# Mutating a minibinder against a DUF192 domain-containing protein

The surface that this binder covers belongs to a DUF192 domain-containing protein from Flavobacteriaceae. It combines a helical segment with neighbouring loops, where aromatic and basic side chains lie among exposed backbone groups. All structures and binding effects described here come from computation rather than measurement.

Target sequence: MIRKCIILSAILTISFLSSCKDDETEAPIETEEITFTKEGEATLLKPNGDTIQQIDIEIADNSYERQTGLMYRESMEDNRGMLFIYDNEAPRAFYMKNTYIPLDIIYFAADSTAVSFQKNAQPQDETSLPSGEPAQFVLELNAGLADDWNIEVGDKIDFERVD

Starting binder, 79 residues: QEFLTEEEKKNYSEEEIAELFEELQEIYNKKTGEPMWNLQRDARDDFIKKIDKTFSEEEIKEIYQEAKDNFAKKNGIKQ

In silico complex, binder last:
């Protein structure tokens, strides 16, 4: 019974692994590139002050950030969102041009009260998604969360920057 | 009719150009009663075409100048 050849093959495999680093460079970099950067926290509340949910947010509070939004993002965690802040209350409309994440869109009046919803907005849909009511804040969440969290007209948003 | 000339585009940052287009949208909204669209940066040409279809040449000149004047006032810029 011959068992003398097993030890030599293990040494040669290690040296080839050093020259085959190509797999390590194949890590998908393009990908998670536009990553979430926490800029604040938002709390959704029932009118009586009971907490519905707390999430981490990115904040779009100038023209450039609002005009960029979540464009080209490939995913977002369910505990995250984007809050759009305007200088005034006005009728708003969103659309999903260059937006790949299915979204729920929540419109808030200047007093931070939820006034309307555009639920299940589909990726790349260029149709208008109006607020119907004047809005000053707009929250974008992954599609389905407004229903899962039972967010309703009259609920409140409270938010805080944490830079 | 162009909202911003090539020379003007060279004089403004992307942040300032975005602000100029937002001023233009505010005027458009006031005149038409339409909601403020979240105008993505890549959709500016479509918006300009919409203005061209909606207003006369004389009105467009006034709308464009008003947007630039509002921007200048907000930013303390002498025009």
């Amino acid at each position: 019974m011959i068992r003398k050849c097993i030890i030599l093959s293990a040494i040669l495999t290690i040296s080839f692994l050093s020259s085959c680093k190509d797999d390590e460079t194949e890590a998908p970099i393009e990908t998670e590139e536009i990553t979430f950067t926490k800029e604040g926290e938002a709390t959704l509340l029932k009118p009586n002050g009971d907490t519905i949910q707390q999430i981490d947010i990115e904040i779009a509070d100038n023209s450039y950030e609002r005009q960029t939004g979540l464009m080209y993002r490939e995913s977002m965690e369910d505990n995250r969102g984007m809050l759009f802040i305007y200088d005034n209350e006005a009728p708003r409309a969103f659309y999903m041009k260059n937006t790949y994440i299915p979204l729920d869109i929540i419109y808030f009046a200047a007093d931070s009260t939820a006034v309307s919803f555009q639920k299940n907005a589909q990726p790349q849909d260029e149709t208008s998604l109006p607020s119907g009511e004047p809005a000053q804040f707009v929250l974008e969440l992954n599609a389905g969360l407004a229903d899962d969290w039972n967010i309703e007209v009259g609920d409140k948003i409270d938010f805080e920057r944490v830079d | 009719q162009e909202f911003l000339t090539e020379e003007e585009k060279k004089n403004y940052s992307e942040e300032e150009i975005a602000e100029l287009f937002e001023e233009l949208q505010e005027i458009y909204n006031k005149k038409t009663g339409e909601p403020m669209w979240n105008l993505q940066r890549d959709a500016r040409d479509d918006f300009i075409k919409k203005i061209d279809k909606t207003f006369s040449e004389e009105e467009i000149k006034e709308i464009y100048q008003e947007a630039k004047d509002n921007f200048a006032k907000k930013n303390g810029i002498k025009q």

The binder's second helix lies against target residues S63 to Q67. Its following loop runs along target P91 to N98 and also reaches M71 and Y72. Each design mutates the template, the best binder so far, and is compared with it.

## 1. E22K

Binder E22, in the second helix, rests against target S63, hydrogen-bonds to it and forms a salt bridge with R66. Our calculations indicate that E22K strongly disfavors complex formation. The variant cannot be placed reliably, so its contacts are unknown. A positive charge facing R66 would plausibly turn attraction into repulsion.

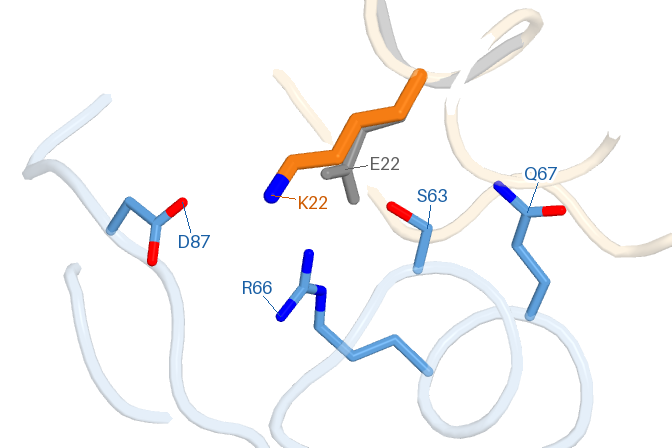
E22K, overlaid on the earlier design's pose, with the old side chain gray, the new one orange and target S63, R66, Q67 and D87 blue. Only one of the repeated predictions is pictured each time, with dashes for its possible hydrogen bonds; the text goes by what most predictions agree on, which may be fewer bonds.

## 2. E22G

Glycine removes the side chain that meets target S63 and R66. If we introduce E22G, we see much looser predicted binding. G22 only grazes target Q67. Losing the carboxylate's interactions appears costly even without an opposing charge, although glycine may also weaken the helix.

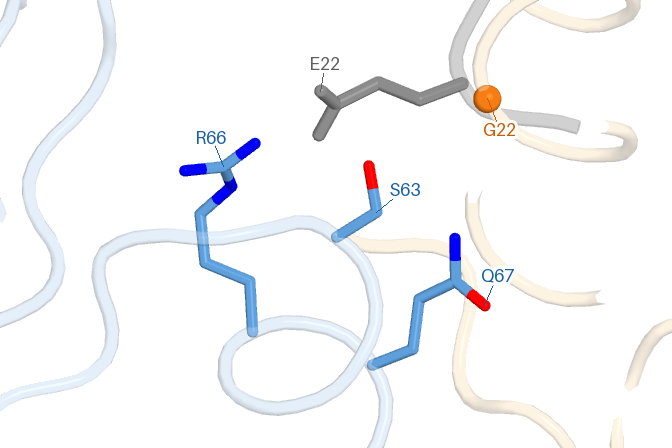
E22G beside target S63, R66 and Q67.

## 3. E22L

Leucine puts a nonpolar, helix-friendly side chain in place of the glutamate that engages target S63 and R66. The predicted interaction with the E22L variant suffers greatly, and no dependable pose emerges. The simplest reading of all three replacements is that this site needs the carboxylate, so E22 stays.

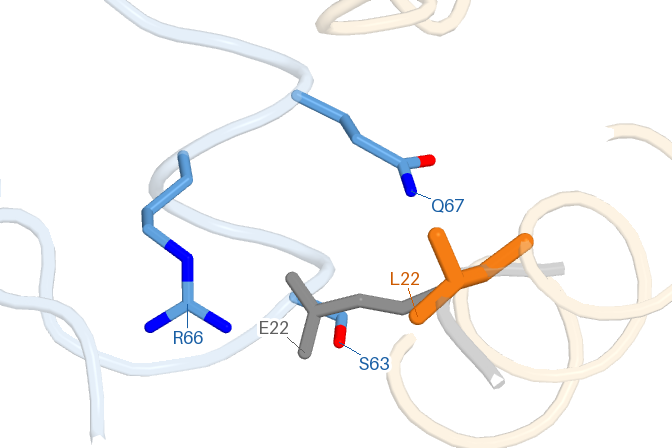
E22L beside target S63, R66 and Q67.

## 4. L39M

Binder L39, in the loop, makes only glancing contact with target Q67 and Y95. Computationally, the binder carrying L39M binds comparably to the template. M39 just brushes Q67. Elsewhere, binder D42 gains contact with target M71, while binder D46 comes near the like-charged target E126. Position 39 seems too peripheral for this exchange to matter, and leucine is kept.

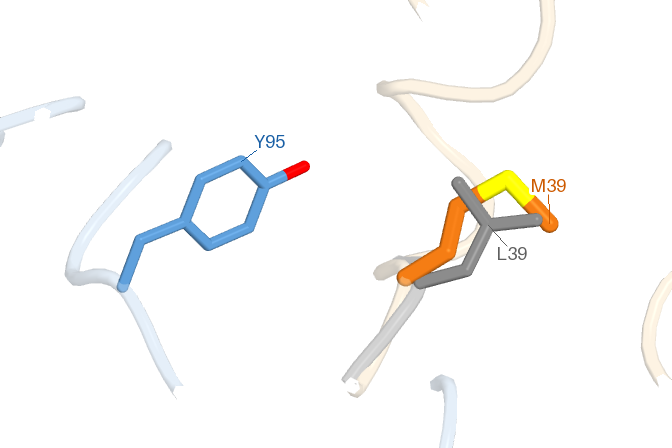
L39M beside target Y95.

## 5. R41K

Binder R41, also in the loop, hydrogen-bonds to target Y64 and T68, lies against Y64 and Q67, and shares a backbone hydrogen bond with Q67. With R41K in place, the binder is predicted to underperform the template. K41 retains only a faint contact with Q67. Charge alone seems insufficient, probably because lysine lacks arginine's flat, hydrogen-bonding guanidinium group.

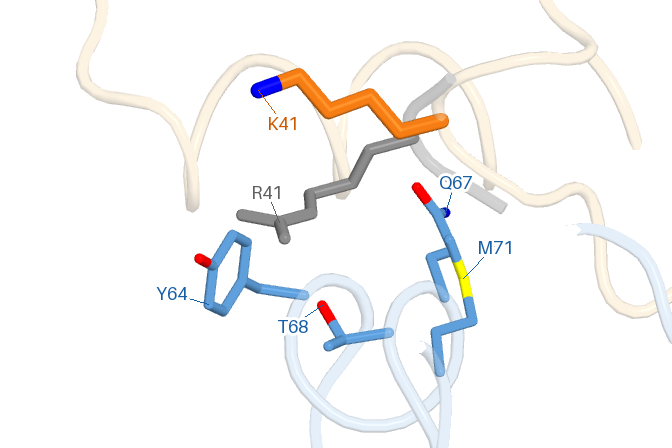
R41K among target Y64, Q67, T68 and M71.

## 6. R41P

Proline puts a backbone-constraining ring in place of the arginine that reaches target Y64, Q67 and T68. Our calculations indicate that R41P disfavors complex formation. P41 touches Q67 but makes none of arginine's hydrogen bonds. The pose shifts, binder E15 leaves target Y64, and binder N38 loses its hydrogen bond to the target R66 backbone. Proline's short reach and missing amide hydrogen may both contribute.

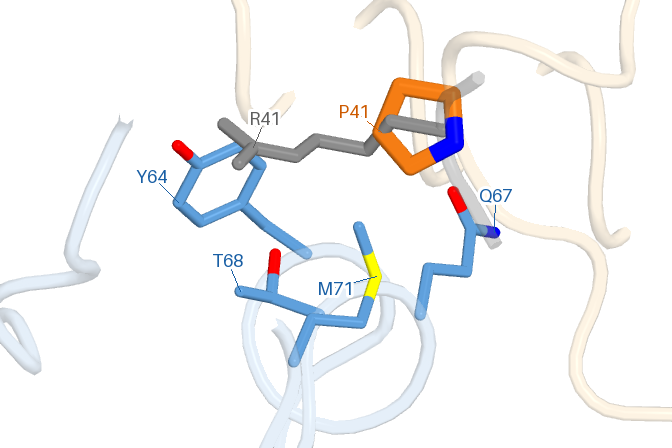
R41P among target Y64, Q67, T68 and M71.

## 7. W37M

Binder W37, in the loop, leans only on target A93 despite its size. If we introduce W37M, we see tighter predicted binding, and this design becomes the template. M37 nestles against target A93, F94, Y95 and S128, suggesting that a flexible chain follows this surface better than a rigid indole.

Binder Q40 also gains hydrogen bonds with target Y95, through backbone, and with N98. The gains apparently outweigh the losses: binder R41 gives up its packing and backbone bond with target Q67, and binder D42 its bond to target Y72.

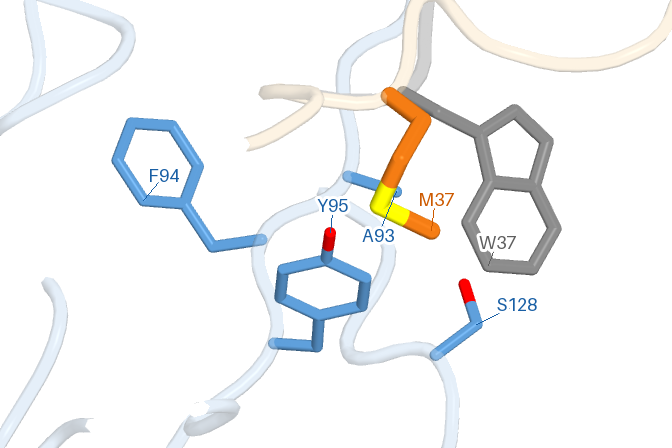
W37M against target A93, F94, Y95 and S128.

## 8. M36W

Binder M36 pairs its backbone with those of target P91 and A93, with no steady side-chain contact. The predicted interaction with the M36W variant suffers greatly. W36 keeps the backbone hydrogen bonds and adds contact with target Y86 and R92, so the contacts do not explain the decline. The bulky ring may carry a cost in strain or lost hydration.

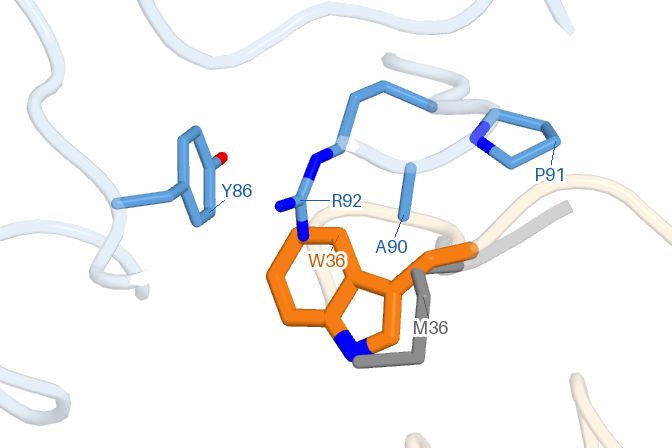
M36W beside target Y86, A90, P91 and R92.

## 9. M36E

Glutamate brings a negative charge to the position where M36 hydrogen-bonds to the backbone of target P91 and A93. Computationally, the binder carrying M36E binds favorably compared with the template and replaces it, with M37 retained. E36 preserves the backbone pairing and adds a salt bridge to target R92, the likely source of the gain. This arginine seems better served by a complementary charge than by aromatic bulk.

Binder R41 also recovers its interactions with target Q67 and reaches M71, while binder D42 loses its hydrogen bond to target N98.

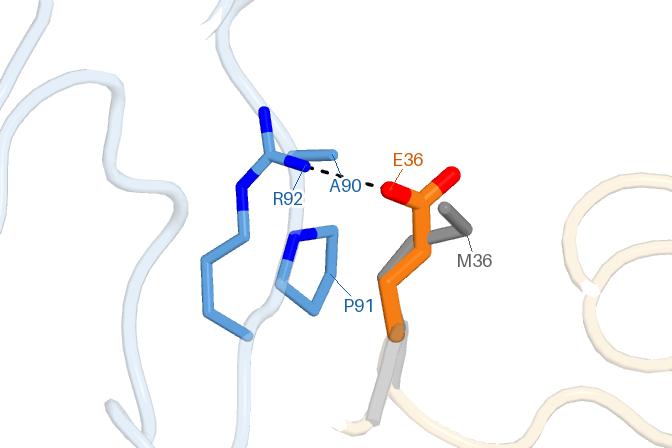
M36E beside target A90, P91 and R92.

## 10. D42N

In the current template, binder loop residue D42 sits against target M71 and Y72 and hydrogen-bonds to Y72. With D42N in place, the binder is predicted to underperform the template. N42 keeps the hydrogen bond but loses the packing. A neutral amide may also be a weaker partner than a carboxylate for the tyrosine hydroxyl.

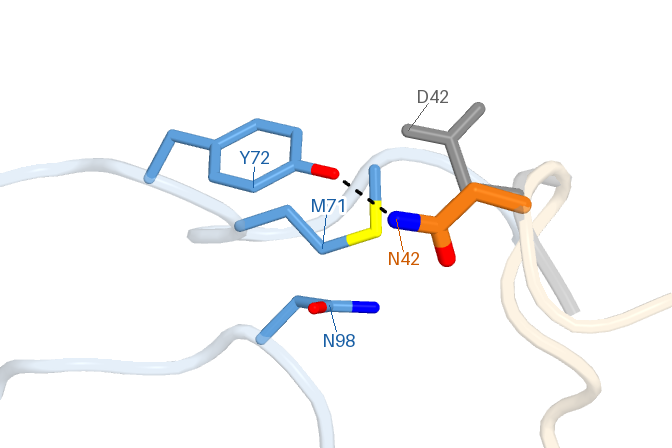
D42N near target M71, Y72 and N98.

## 11. R41I

Binder R41 now lies against target Y64, Q67 and M71, hydrogen-bonding to T68 and the Q67 backbone. Our calculations indicate that R41I disfavors complex formation. I41 keeps the backbone bond and the contacts with Y64 and Q67, but misses T68 and M71. A branched hydrocarbon apparently replaces only part of what arginine supplies.

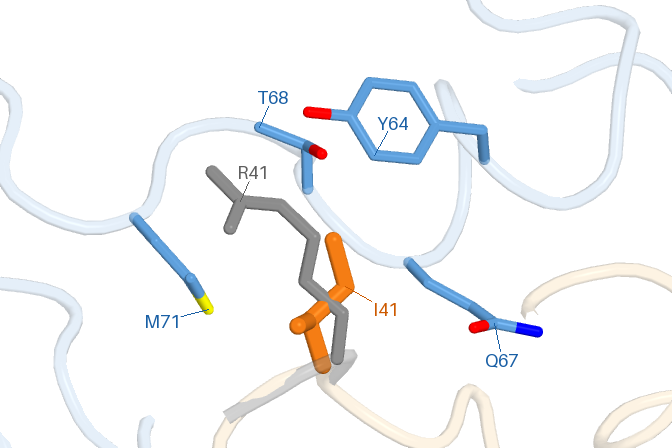
R41I among target Y64, Q67, T68 and M71.

## 12. E14P

Binder E14, in the second helix, rests against target Y64. If we introduce E14P, we see essentially steady predicted binding. P14 also rests against the tyrosine, suggesting that this contact does not depend on charge. The template keeps glutamate.

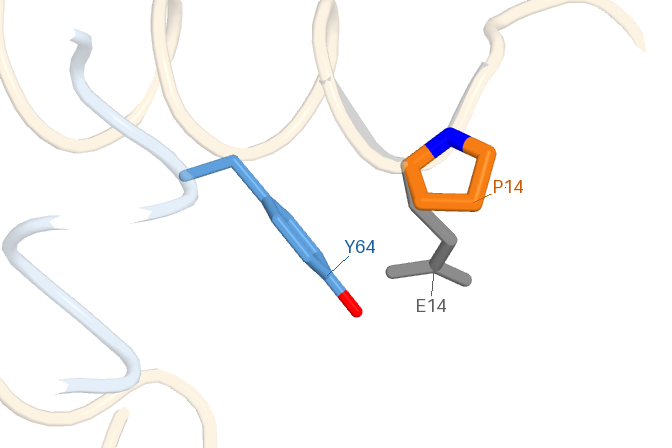
E14P against target Y64.

## 13. R41N

Asparagine offers a short, neutral amide where R41 spans target Y64, Q67, T68 and M71. The predicted interaction with the R41N variant suffers greatly. N41 merely skims Q67 and M71. Binder Q40 loses its bond to target N98, and binder A43 moves from target K97 to Y95. Asparagine is probably too short to fill the site, which may unsettle the neighbouring loop.

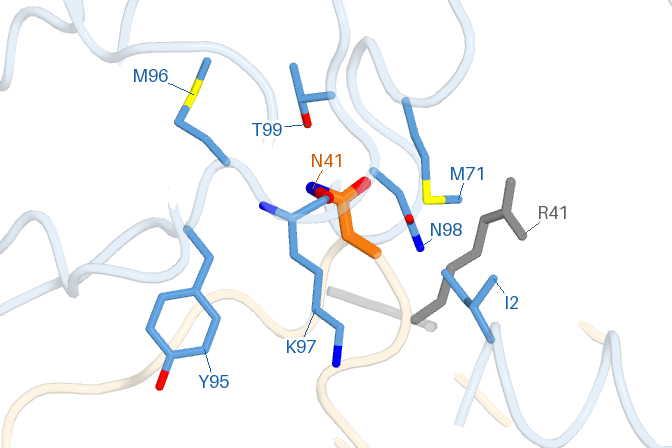
R41N, with the earlier binder overlaid on the new pose, shown with target residues including M71, Y95, K97 and N98.

## 14. F21Y

Binder F21, in the second helix, has no persistent target contact. Computationally, the binder carrying F21Y binds comparably to the template. Y21 makes only marginal contact with target Q67, so the added hydroxyl seems to find no useful partner. Phenylalanine stays.

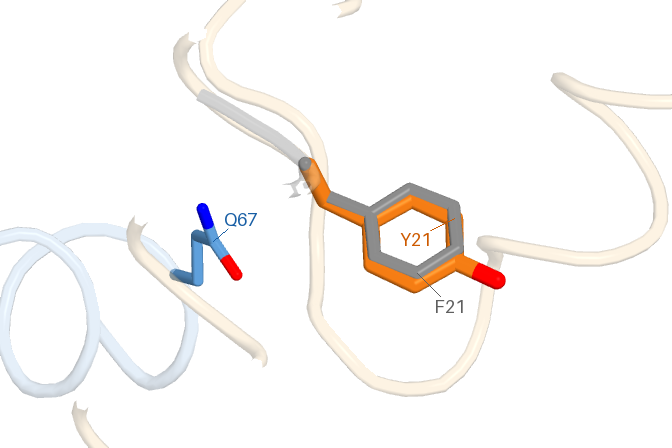
F21Y near target Q67.

## 15. R41Q

Glutamine offers a longer amide in place of the arginine that contacts target Y64, Q67, T68 and M71. With R41Q in place, the binder is predicted to fall far short of the template. Q41 only grazes Y64. Binder D42 trades its bond to target Y72 for one to N98, and binder A43 and D46 both lose hold of target K97.

Every replacement of R41 loses the T68 hydrogen bond. The amides also lose close packing and the positive charge, which may explain their larger decline.

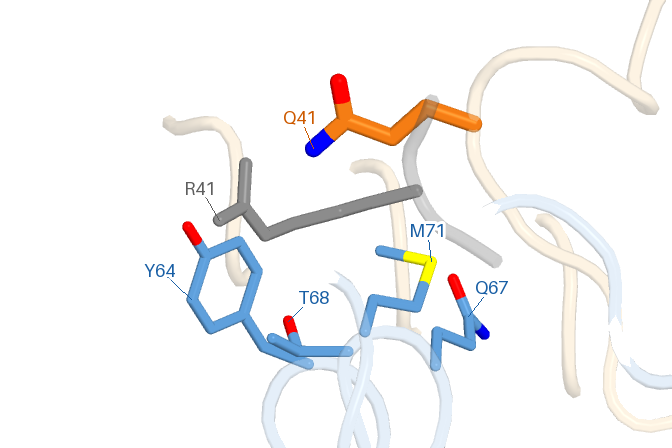
R41Q among target Y64, Q67, T68 and M71.

## What this target asks of a binder

The best binder is design 9, which carries W37M and M36E. It is predicted to bind far better than the starting binder, and its interface is modelled with confidence.

Final binder: QEFLTEEEKKNYSEEEIAELFEELQEIYNKKTGEPEMNLQRDARDDFIKKIDKTFSEEEIKEIYQEAKDNFAKKNGIKQ

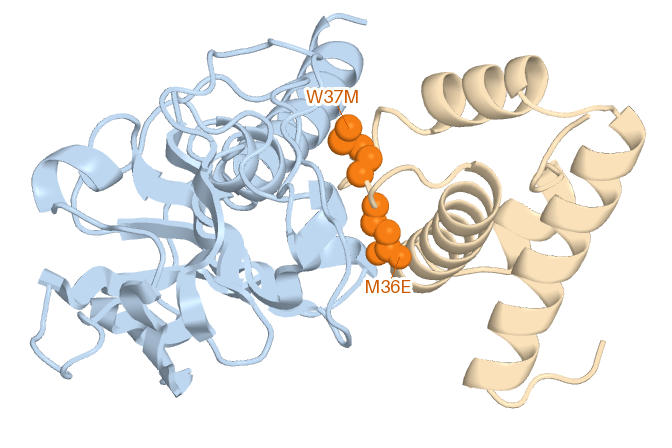
The final complex, with the target pale blue, the binder pale orange and the side chains changed by M36E and W37M as orange spheres.

The predictions favor glutamates at binder positions 22 and 36, facing target R66 and R92, and a flexible methionine at 37 against target A93, F94, Y95 and S128. They favor arginine at 41, long enough to lie along target Y64, Q67 and M71 while bonding to T68, and aspartate at 42 beside target Y72.

Binder N38 and Q40 add hydrogen bonds to the target backbone, R44 bonds to target Q67, and D46 pairs with target K97, though none of these is tested by mutation. Binder positions 14, 21 and 39 tolerate the substitutions tried, without predicted gain. The calculations argue against removing the acid at 22 or 42, placing tryptophan at 36 or 37, and replacing R41, even with another basic residue.